Substitutions in an antibody Fv against a KANL3/Tex30 alpha/beta hydrolase-like domain

Target sequence: MLAAGEAGLVDGLLLLSYPLHPPGRPSELRTAHLPKLTAPTVFAHGSRDPFGSLEEIEAARTLIAAPTSLVAVRGAGHDLFRVPRRAGADVAAEIVAAFLGLVG

Starting Fv: VH: EVQLVESGGGLVQPGGSLRLSCEASEITKEIYWMNWVRQAPGKGLEWVSIIWSDGKIYYADSVKGRFTISRDNSKNTMYLQMNSLRAEDTAVYYCARSGNNFAFYFWGQGTLVTVSS VL: QSVLTQPPSVSAAPGQKVTISCSGSSSNSYIPNISWYQQLPGTAPKLLIYDNYMRPSGIPDRFSGSKSGTSATLGITGLQTGDEADYYCGTYIFKSNEFVFGGGTKLTVL

Predicted complex (target, then binder):
Amino acid sequence: MLAAGEAGLVDGLLLLSYPLHPPGRPSELRTAHLPKLTAPTVFAHGSRDPFGSLEEIEAARTLIAAPTSLVAVRGAGHDLFRVPRRAGADVAAEIVAAFLGLVG
Amino acid sequence: EVQLVESGGGLVQPGGSLRLSCEASEITKEIYWMNWVRQAPGKGLEWVSIIWSDGKIYYADSVKGRFTISRDNSKNTMYLQMNSLRAEDTAVYYCARSGNNFAFYFWGQGTLVTVSS
Amino acid sequence: QSVLTQPPSVSAAPGQKVTISCSGSSSNSYIPNISWYQQLPGTAPKLLIYDNYMRPSGIPDRFSGSKSGTSATLGITGLQTGDEADYYCGTYIFKSNEFVFGGGTKLTVL
Repeated sequence: MLAAGEAGLVDGLLLLSYPLHPPGRPSELRTAHLPKLTAPTVFAHGSRDPFGSLEEIEAARTLIAAPTSLVAVRGAGHDLFRVPRRAGADVAAEIVAAFLGLVG
Repeated sequence: EVQLVESGGGLVQPGGSLRLSCEASEITKEIYWMNWVRQAPGKGLEWVSIIWSDGKIYYADSVKGRFTISRDNSKNTMYLQMNSLRAEDTAVYYCARSGNNFAFYFWGQGTLVTVSS
Repeated sequence: QSVLTQPPSVSAAPGQKVTISCSGSSSNSYIPNISWYQQLPGTAPKLLIYDNYMRPSGIPDRFSGSKSGTSATLGITGLQTGDEADYYCGTYIFKSNEFVFGGGTKLTVL
């Protein structure tokens, strides 16, 4: 987390493939830092990511006291840019657009 | 389930004042933000004001300086103080609860404010 | 000037599919966190879609959201006469800290 605990120092946060829990251990949540975030935060997350499902990320983002947005990358695992039948540049463009819309 | 009930609407002359209330039926531990949204007769929805869970407050330009949002957490109640009312403020006023994604998950049924001579 | 533009009306027959567009006029060409609302006659609005694509609990999957760069679309399949309502898109403008609704679209089921 690049800017956690540094309120007001950045225009926004972009969390790529946030490792919410270890694969296969969904009860070991890494959420202690989220309530401390005060900047607008974009999650970009793959629908097949073993470090957290989209549903688990949706629940975790509610802990952030600032505006949030989620870019769900269908078909992606932990590597957001390896999506069948979709160029990685197109995924990156979508994520950048979401971030610029949040902070822009 | 959260229920929101608005009150305080009525008929008022231009230049007058009203205070709207929105009472929530449940206390929740989720981070949530409270909004006022209005709808003039036969018109679309217009966002009016928000108070964030941490107390930050923002207004639509059309109401800045005239309307004041506030909240009393001990009563689970949000207020909208409306001063210097104008004919264009005539509308049904809804309170709505949003998440940090700004989606309005819960709406009251609305209270009518009519500003007329 | 509305930030979000919707067609004033759309219509289709029962059982058909309809789409309702929501287009931004922002120079940035991105519209974050689009939500969609249904307002039945004489009632408060109800959330249909949040975060561009997501359905809250209780909303049937014949309602769907999609998003493409400068615009968003609400899709309704298997139209029913009870779907006749006004539909609004909305988004938050982070730079100004304001929420905006589209002008609304009246759906008529013929």

The site includes a helix bearing Glu58, Arg61, Thr62 and Leu63, a loop from Ile64 to Pro67, a strand from Thr68 to Ala72, and helical residues between Glu94 and Val103. Antibody residues carry H: or L: for the heavy or light chain and are numbered sequentially along each chain; target residues have no prefix. Every structure and binding outcome here is computed, and none has been checked by experiment. The starting Fv is the first lead.

Round 1. H:Trp33→Tyr / L:Asn33→Asp. The tryptophan rests on Ala66 and Pro67, while the asparagine hydrogen-bonds to Ser69 and the Thr68 backbone. Computed binding is about level, and the lead stays. The tyrosine trades that packing for a hydrogen bond to the Ala65 backbone. The aspartate keeps the Ser69 bond and exchanges Thr68 for a salt bridge with Arg61, so gains and losses may cancel.

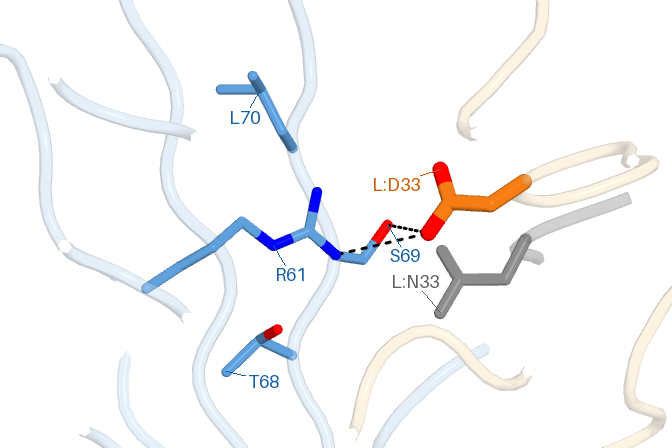
L:Asn33→Asp beside Arg61, Thr68 and Ser69, with the old side chain gray, the new one orange and target residues blue. These views use one predicted model apiece and draw its polar contacts as dashes; a bond that most other predictions lack is treated as absent in the text.

Round 2. L:Asp51→Lys. This CDR-L2 aspartate forms a salt bridge with Arg61 but also lies near the like-charged Glu58. The result is a large predicted loss, and the substitution is dropped. The model cannot place the variant reliably. Lysine might have suited Glu58, but it brings a positive charge toward Arg61, which appears to be the more important partner.

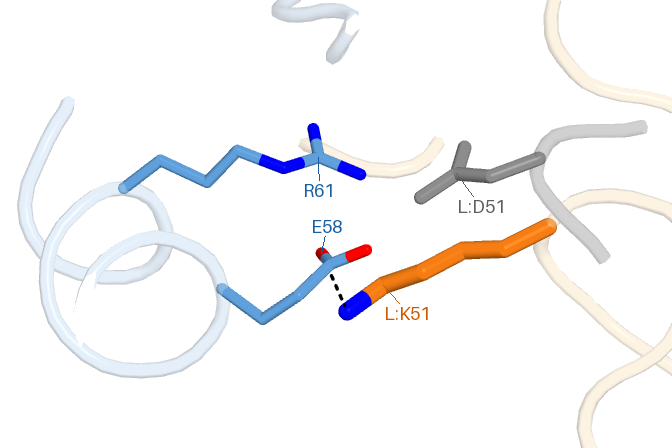
L:Asp51→Lys with Glu58 and Arg61.

Round 3. L:Tyr50→His / L:Phe94→Val. The framework tyrosine only grazes Glu58; the CDR-L3 phenylalanine lies against Pro67 and Leu102. The pair is expected to enhance affinity, and both are carried forward. Histidine still grazes Glu58, and valine retains only Leu102. Elsewhere, H:Ile31 gains packing and a backbone-to-backbone hydrogen bond with Thr62, and L:Asp51 bonds to the Leu70 backbone. Smaller side chains may let the Fv settle better, though neither can be credited alone.

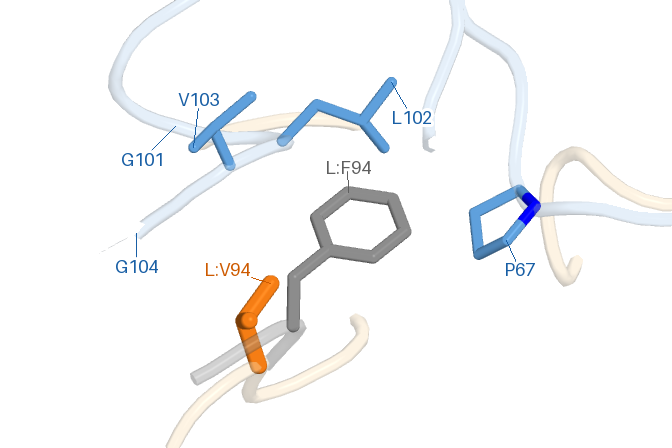
L:Phe94→Val near Pro67 and Leu102.

Round 4. L:Pro32→Ala / L:Met54→Leu. The proline sits against Gly101 and the methionine against Leu70. Computed binding goes up, and this variant becomes the current lead. Leucine keeps the Leu70 contact, alanine just brushes Gly101 and Leu102, and L:Tyr30 loses its packing on Gly101. A less flexible hydrophobic side chain could suit Leu70, but the contacts do not explain the gain.

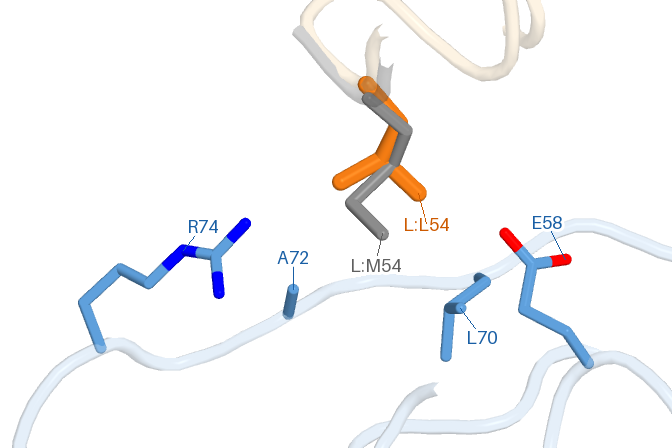
L:Met54→Leu with Glu58, Leu70, Ala72 and Arg74.

Round 5. H:Ile31→Leu. In CDR-H1, the isoleucine packs against Thr62 and Leu63. By the model, the variant is about as likely to bind as the current lead, which is kept. Leucine makes no lasting contact with the target, suggesting that packing at this end of the helix contributes little.

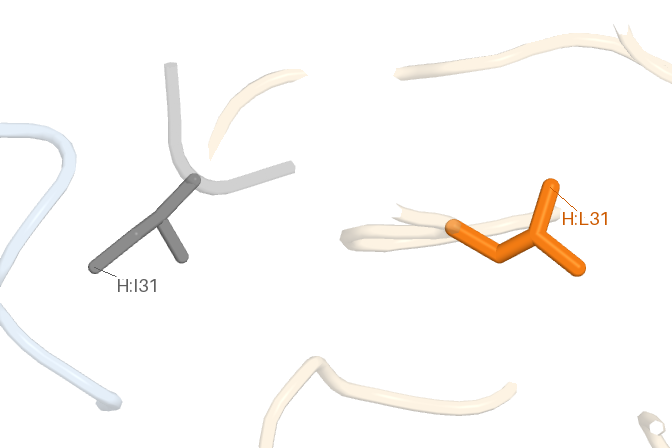
H:Ile31→Leu, with the old binder laid onto the new pose and no target residue near enough to draw.

Round 6. H:Asn101→Gln / L:Asp51→Tyr. The CDR-H3 asparagine leans on Arg61, and the aspartate engages both Arg61 and the Leu70 backbone. Computed binding falls steeply, so neither is kept. No dependable pose emerges. Replacing the acid with a bulky neutral ring is a plausible cause, in line with round 2, although the longer glutamine may also disturb Arg61.

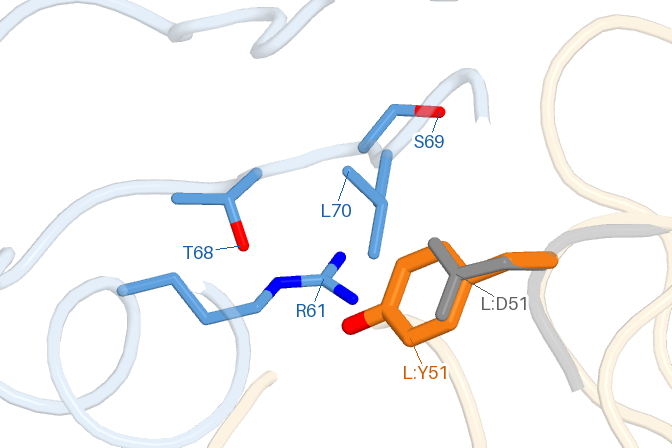
L:Asp51→Tyr, laid onto the earlier design's pose, near Arg61 and Leu70.

Round 7. L:Tyr30→Gly / L:Asp51→Ser. The CDR-L1 tyrosine covers Ala97 and Leu100; the aspartate holds Arg61 and the Leu70 backbone. Together they are expected to reduce affinity greatly, and the lead stands. Glycine scarcely reaches Ala97 and Gly101. Serine hydrogen-bonds to Arg61, but without the charge pairing or the Leu70 bond. Lost hydrophobic cover and a lost salt bridge could each be responsible.

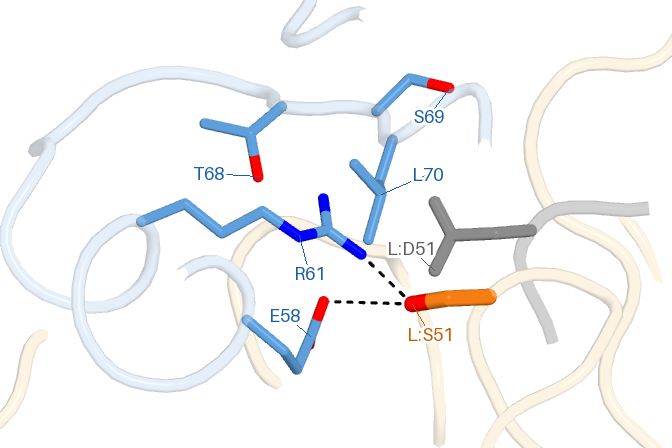
L:Asp51→Ser with Glu58, Arg61 and Leu70.

Round 8. L:Tyr53→Asp / L:Tyr92→Leu. L:Tyr53 hydrogen-bonds to Glu94 and the Ala72 backbone, whereas L:Tyr92 has no persistent target contact. There is no clear predicted change, and the lead is retained. Aspartate gives up those bonds and puts a like charge near Glu94, while leucine stays off the target. L:Tyr30 shifts from Ala97 to Gly101. The bonds of L:Tyr53 may be worth little, perhaps because water can replace them.

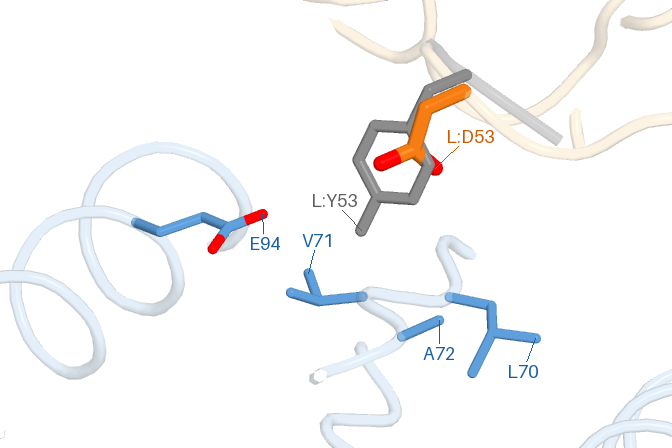
L:Tyr53→Asp near Ala72 and Glu94.

Round 9. L:Asn33→Pro / L:Leu54→Val. The asparagine bonds to Ser69 and the Thr68 backbone, and the leucine rests on Leu70. This variant is far less likely to bind, by the model, and is set aside. Proline touches Ser69 but has no polar side chain to bond with it. The shorter valine leaves Leu70 and only skims Edge residue Glu58. Both changes loosen the hold on the strand, which probably outweighs a new backbone hydrogen bond between L:Ala32 and Gly101.

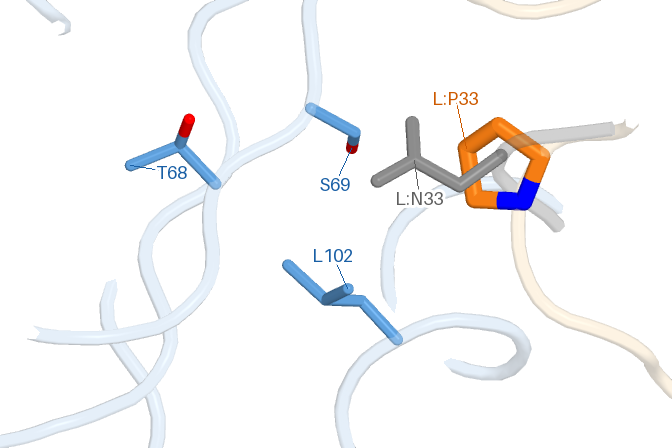
L:Asn33→Pro with Thr68, Ser69 and Leu102.

Round 10. H:Phe102→Tyr / L:Leu54→Arg. The CDR-H3 phenylalanine packs against Pro67 and the leucine against Leu70. A large predicted loss follows, leaving the lead in place. Tyrosine keeps Pro67, while arginine abandons Leu70 for a salt bridge with Glu58. L:Asp51 and L:Tyr53 also lose their bonds to the backbone of Leu70 and Ala72, respectively. The new ion pair may draw CDR-L2 off the strand, though the tyrosine's part is not isolated.

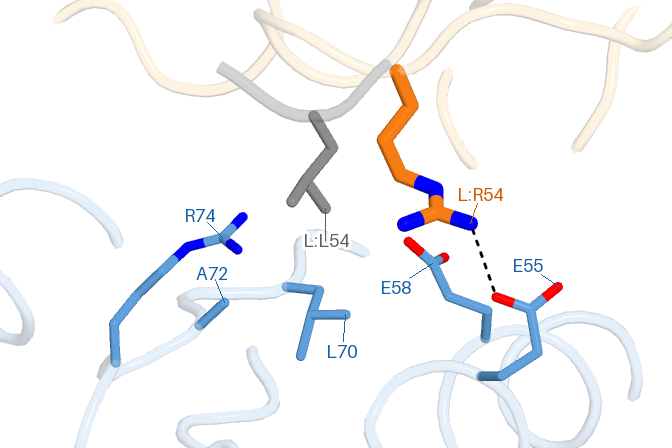
L:Leu54→Arg with Glu58, Leu70 and Ala72.

Round 11. L:Tyr30→Gln / L:His50→Asp. The tyrosine lies over Ala97 and Leu100, and the histidine makes glancing contact with Glu58. Computed binding goes down sharply, and both are discarded. Glutamine only brushes Leu100 and Gly101, and aspartate has no stable contact. As in round 7, the loss may reflect removal of the ring from a nonpolar patch; an added acid in the vicinity of Glu58 could also be unfavorable.

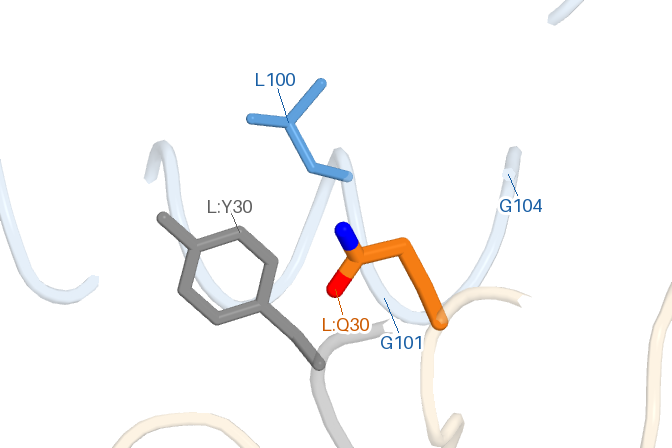
L:Tyr30→Gln near Leu100 and Gly101, with the old binder laid onto the new pose.

Round 12. H:Phe102→Leu / L:Asp51→Thr. The phenylalanine meets Pro67, and the aspartate pairs with Arg61 and bonds to the Leu70 backbone. The model makes this variant much less likely to bind, so it goes no further. Leucine still meets Pro67. Threonine hydrogen-bonds to Arg61 and packs on Leu70, but L:Leu54 loses Leu70 and L:Tyr53 loses Glu94. As with serine, a neutral hydroxyl seems a poor stand-in for the carboxylate, although the lost aromatic ring may matter too.

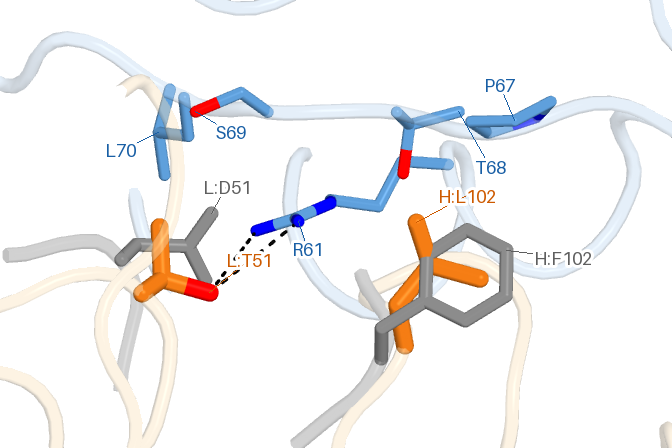
L:Asp51→Thr / H:Phe102→Leu with Arg61, Pro67 and Leu70.

Round 13. L:Leu54→Glu / L:Val94→Tyr. The leucine contacts Leu70, while the valine now only just reaches Leu102. The pair is expected to reduce affinity and is not adopted. Glutamate leaves Leu70 to form a salt bridge with Arg74, and L:Tyr53 loses its Ala72 bond. The new tyrosine packs against Pro40, Leu102 and Val103. These added contacts apparently fail to make up for a weaker hold on the strand, or the larger ring may itself fit poorly.

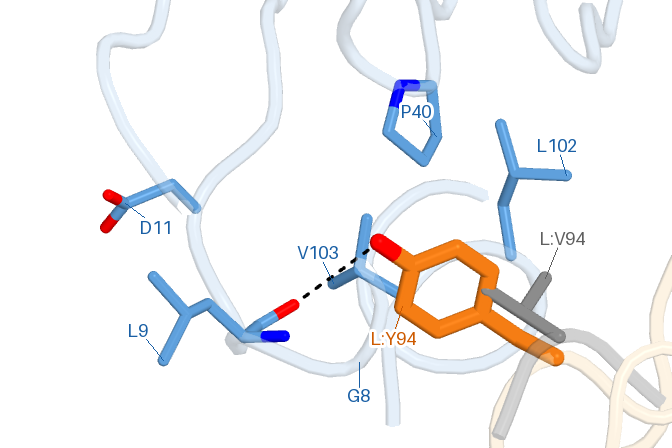
L:Val94→Tyr among Pro40, Leu102 and Val103.

Round 14. H:Asn100→Arg / L:Leu54→Arg. This CDR-H3 asparagine hydrogen-bonds to the backbone of Arg61 and Ile64, and to Thr68 through both backbone and side chain. The leucine sits on Leu70. Computed binding drops a long way, and the lead holds. The complex has no trustworthy pose. A long cation is unlikely to reproduce the short amide's bonding, but L:Leu54→Arg also figured in the loss of round 10, so the cause may be shared.

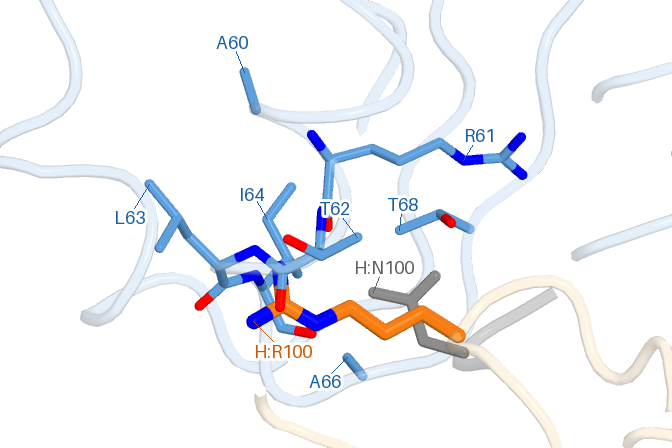
H:Asn100→Arg, laid onto the earlier design's pose, near Arg61, Ile64 and Thr68.

Round 15. H:Asn100→Tyr / L:Asp51→Tyr. The asparagine links Arg61, Ile64 and Thr68; the aspartate links Arg61 and Leu70. The predicted loss is large, and neither substitution is taken up. The model finds no convincing arrangement, probably because bulky rings displace the compact polar groups that fasten both chains around Arg61.

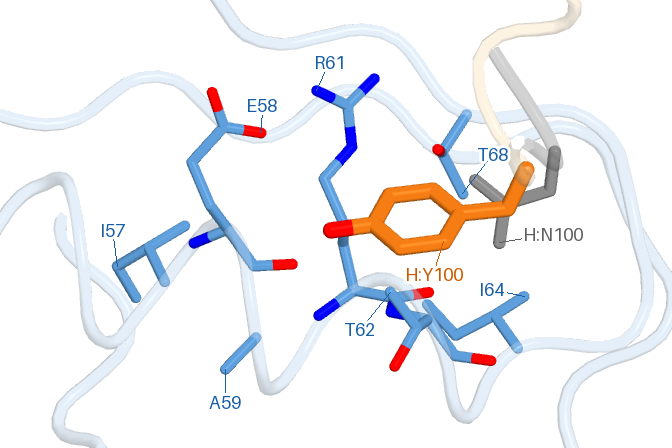
H:Asn100→Tyr, laid onto the earlier design's pose, with Arg61, Ile64 and Thr68.

Round 16. H:Asn100→Phe / L:Asn33→Ser. Both asparagines hydrogen-bond to Thr68, with H:Asn100 also reaching the Arg61 and Ile64 backbone and L:Asn33 reaching Ser69. Affinity is expected to fall markedly, and the lead is unchanged. Again the placement is uncertain. The phenyl ring cannot supply the amide's hydrogen bonds, and serine may be too short to maintain the links to the strand.

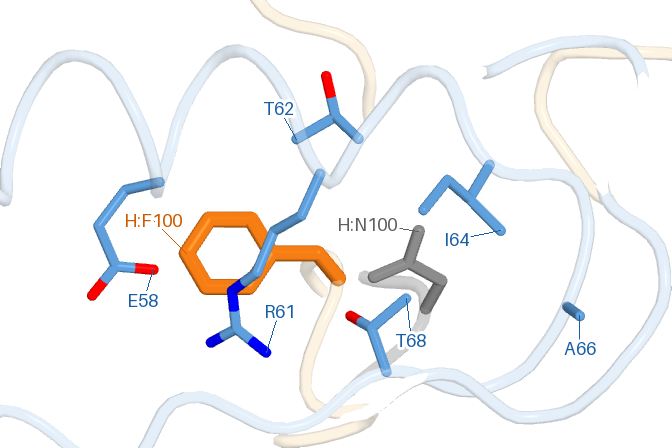
H:Asn100→Phe with Arg61, Ile64 and Thr68.

Round 17. L:Ile31→Leu. This CDR-L1 isoleucine has no consistent contact with the target. The substitution gives a predicted gain and joins the current lead. Leucine makes only a faint contact with Gly101, hardly enough to explain the result. Moving the side chain's branch point may help the loop that carries L:Tyr30 and L:Asn33 take a suitable shape.

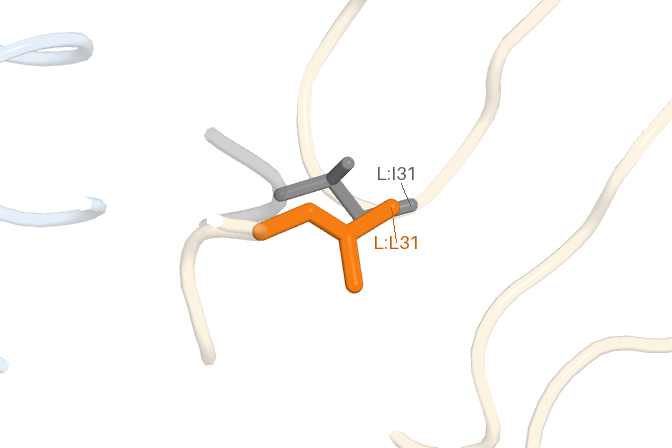
L:Ile31→Leu, with no target residue close enough to be drawn.

Round 18. L:Tyr53→Ser. The tyrosine bonds to Glu94 and the Ala72 backbone. Computed binding stays about the same, and the substitution is not carried forward. Serine loses those bonds and merely grazes Arg74, while L:Val94 picks up Gly104 and H:Ile31 lets go of Ile64. With round 8, this suggests that the tyrosine's hydrogen bonds are dispensable.

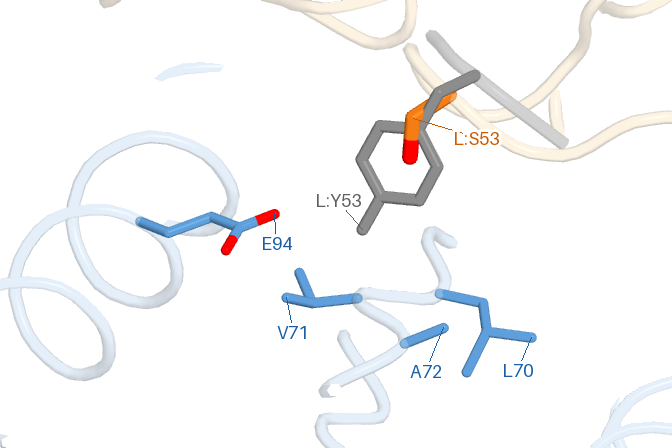
L:Tyr53→Ser with Ala72 and Glu94.

The best design is the lead from round 17, carrying L:Ile31→Leu / L:Pro32→Ala / L:Tyr50→His / L:Met54→Leu / L:Phe94→Val. Its interface is modelled with confidence, and it is predicted to be far more likely to bind than the starting Fv.

Final Fv: VH: EVQLVESGGGLVQPGGSLRLSCEASEITKEIYWMNWVRQAPGKGLEWVSIIWSDGKIYYADSVKGRFTISRDNSKNTMYLQMNSLRAEDTAVYYCARSGNNFAFYFWGQGTLVTVSS VL: QSVLTQPPSVSAAPGQKVTISCSGSSSNSYLANISWYQQLPGTAPKLLIHDNYLRPSGIPDRFSGSKSGTSATLGITGLQTGDEADYYCGTYIVKSNEFVFGGGTKLTVL

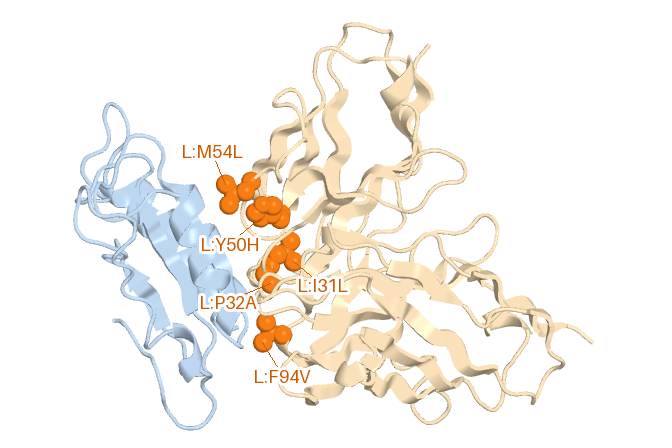
The whole final complex, with the target pale blue, the binder pale orange and side chains that differ from the start as orange spheres.

The predictions favor compact polar side chains at the center of this site. L:Asp51 supplies an acid for Arg61 and a bond to the Leu70 backbone, and every variant replacing it shows a large predicted loss. H:Asn100 offers a small amide to the stretch from Arg61 to Thr68, although its replacements were all tested in pairs. L:Asn33 bonds to Thr68 and Ser69, and aspartate appears tolerable there.

Around that center, the model favors hydrophobic cover: L:Leu54 on Leu70, L:Tyr30 over Ala97 and Leu100, and H:Trp33, H:Trp52 and H:Phe102 around Pro67. Much of this evidence also comes from paired substitutions, and H:Trp52 was never varied. The predicted gains come from modest changes at the light chain's margins, while H:Ile31 and L:Tyr53 accept the replacements tried.

On these predictions, avoid removing or reversing the charge at L:51, putting bulky residues at H:100 or proline at L:33, stripping the ring from L:30, and trading the Leu70 packing of L:54 for a salt bridge.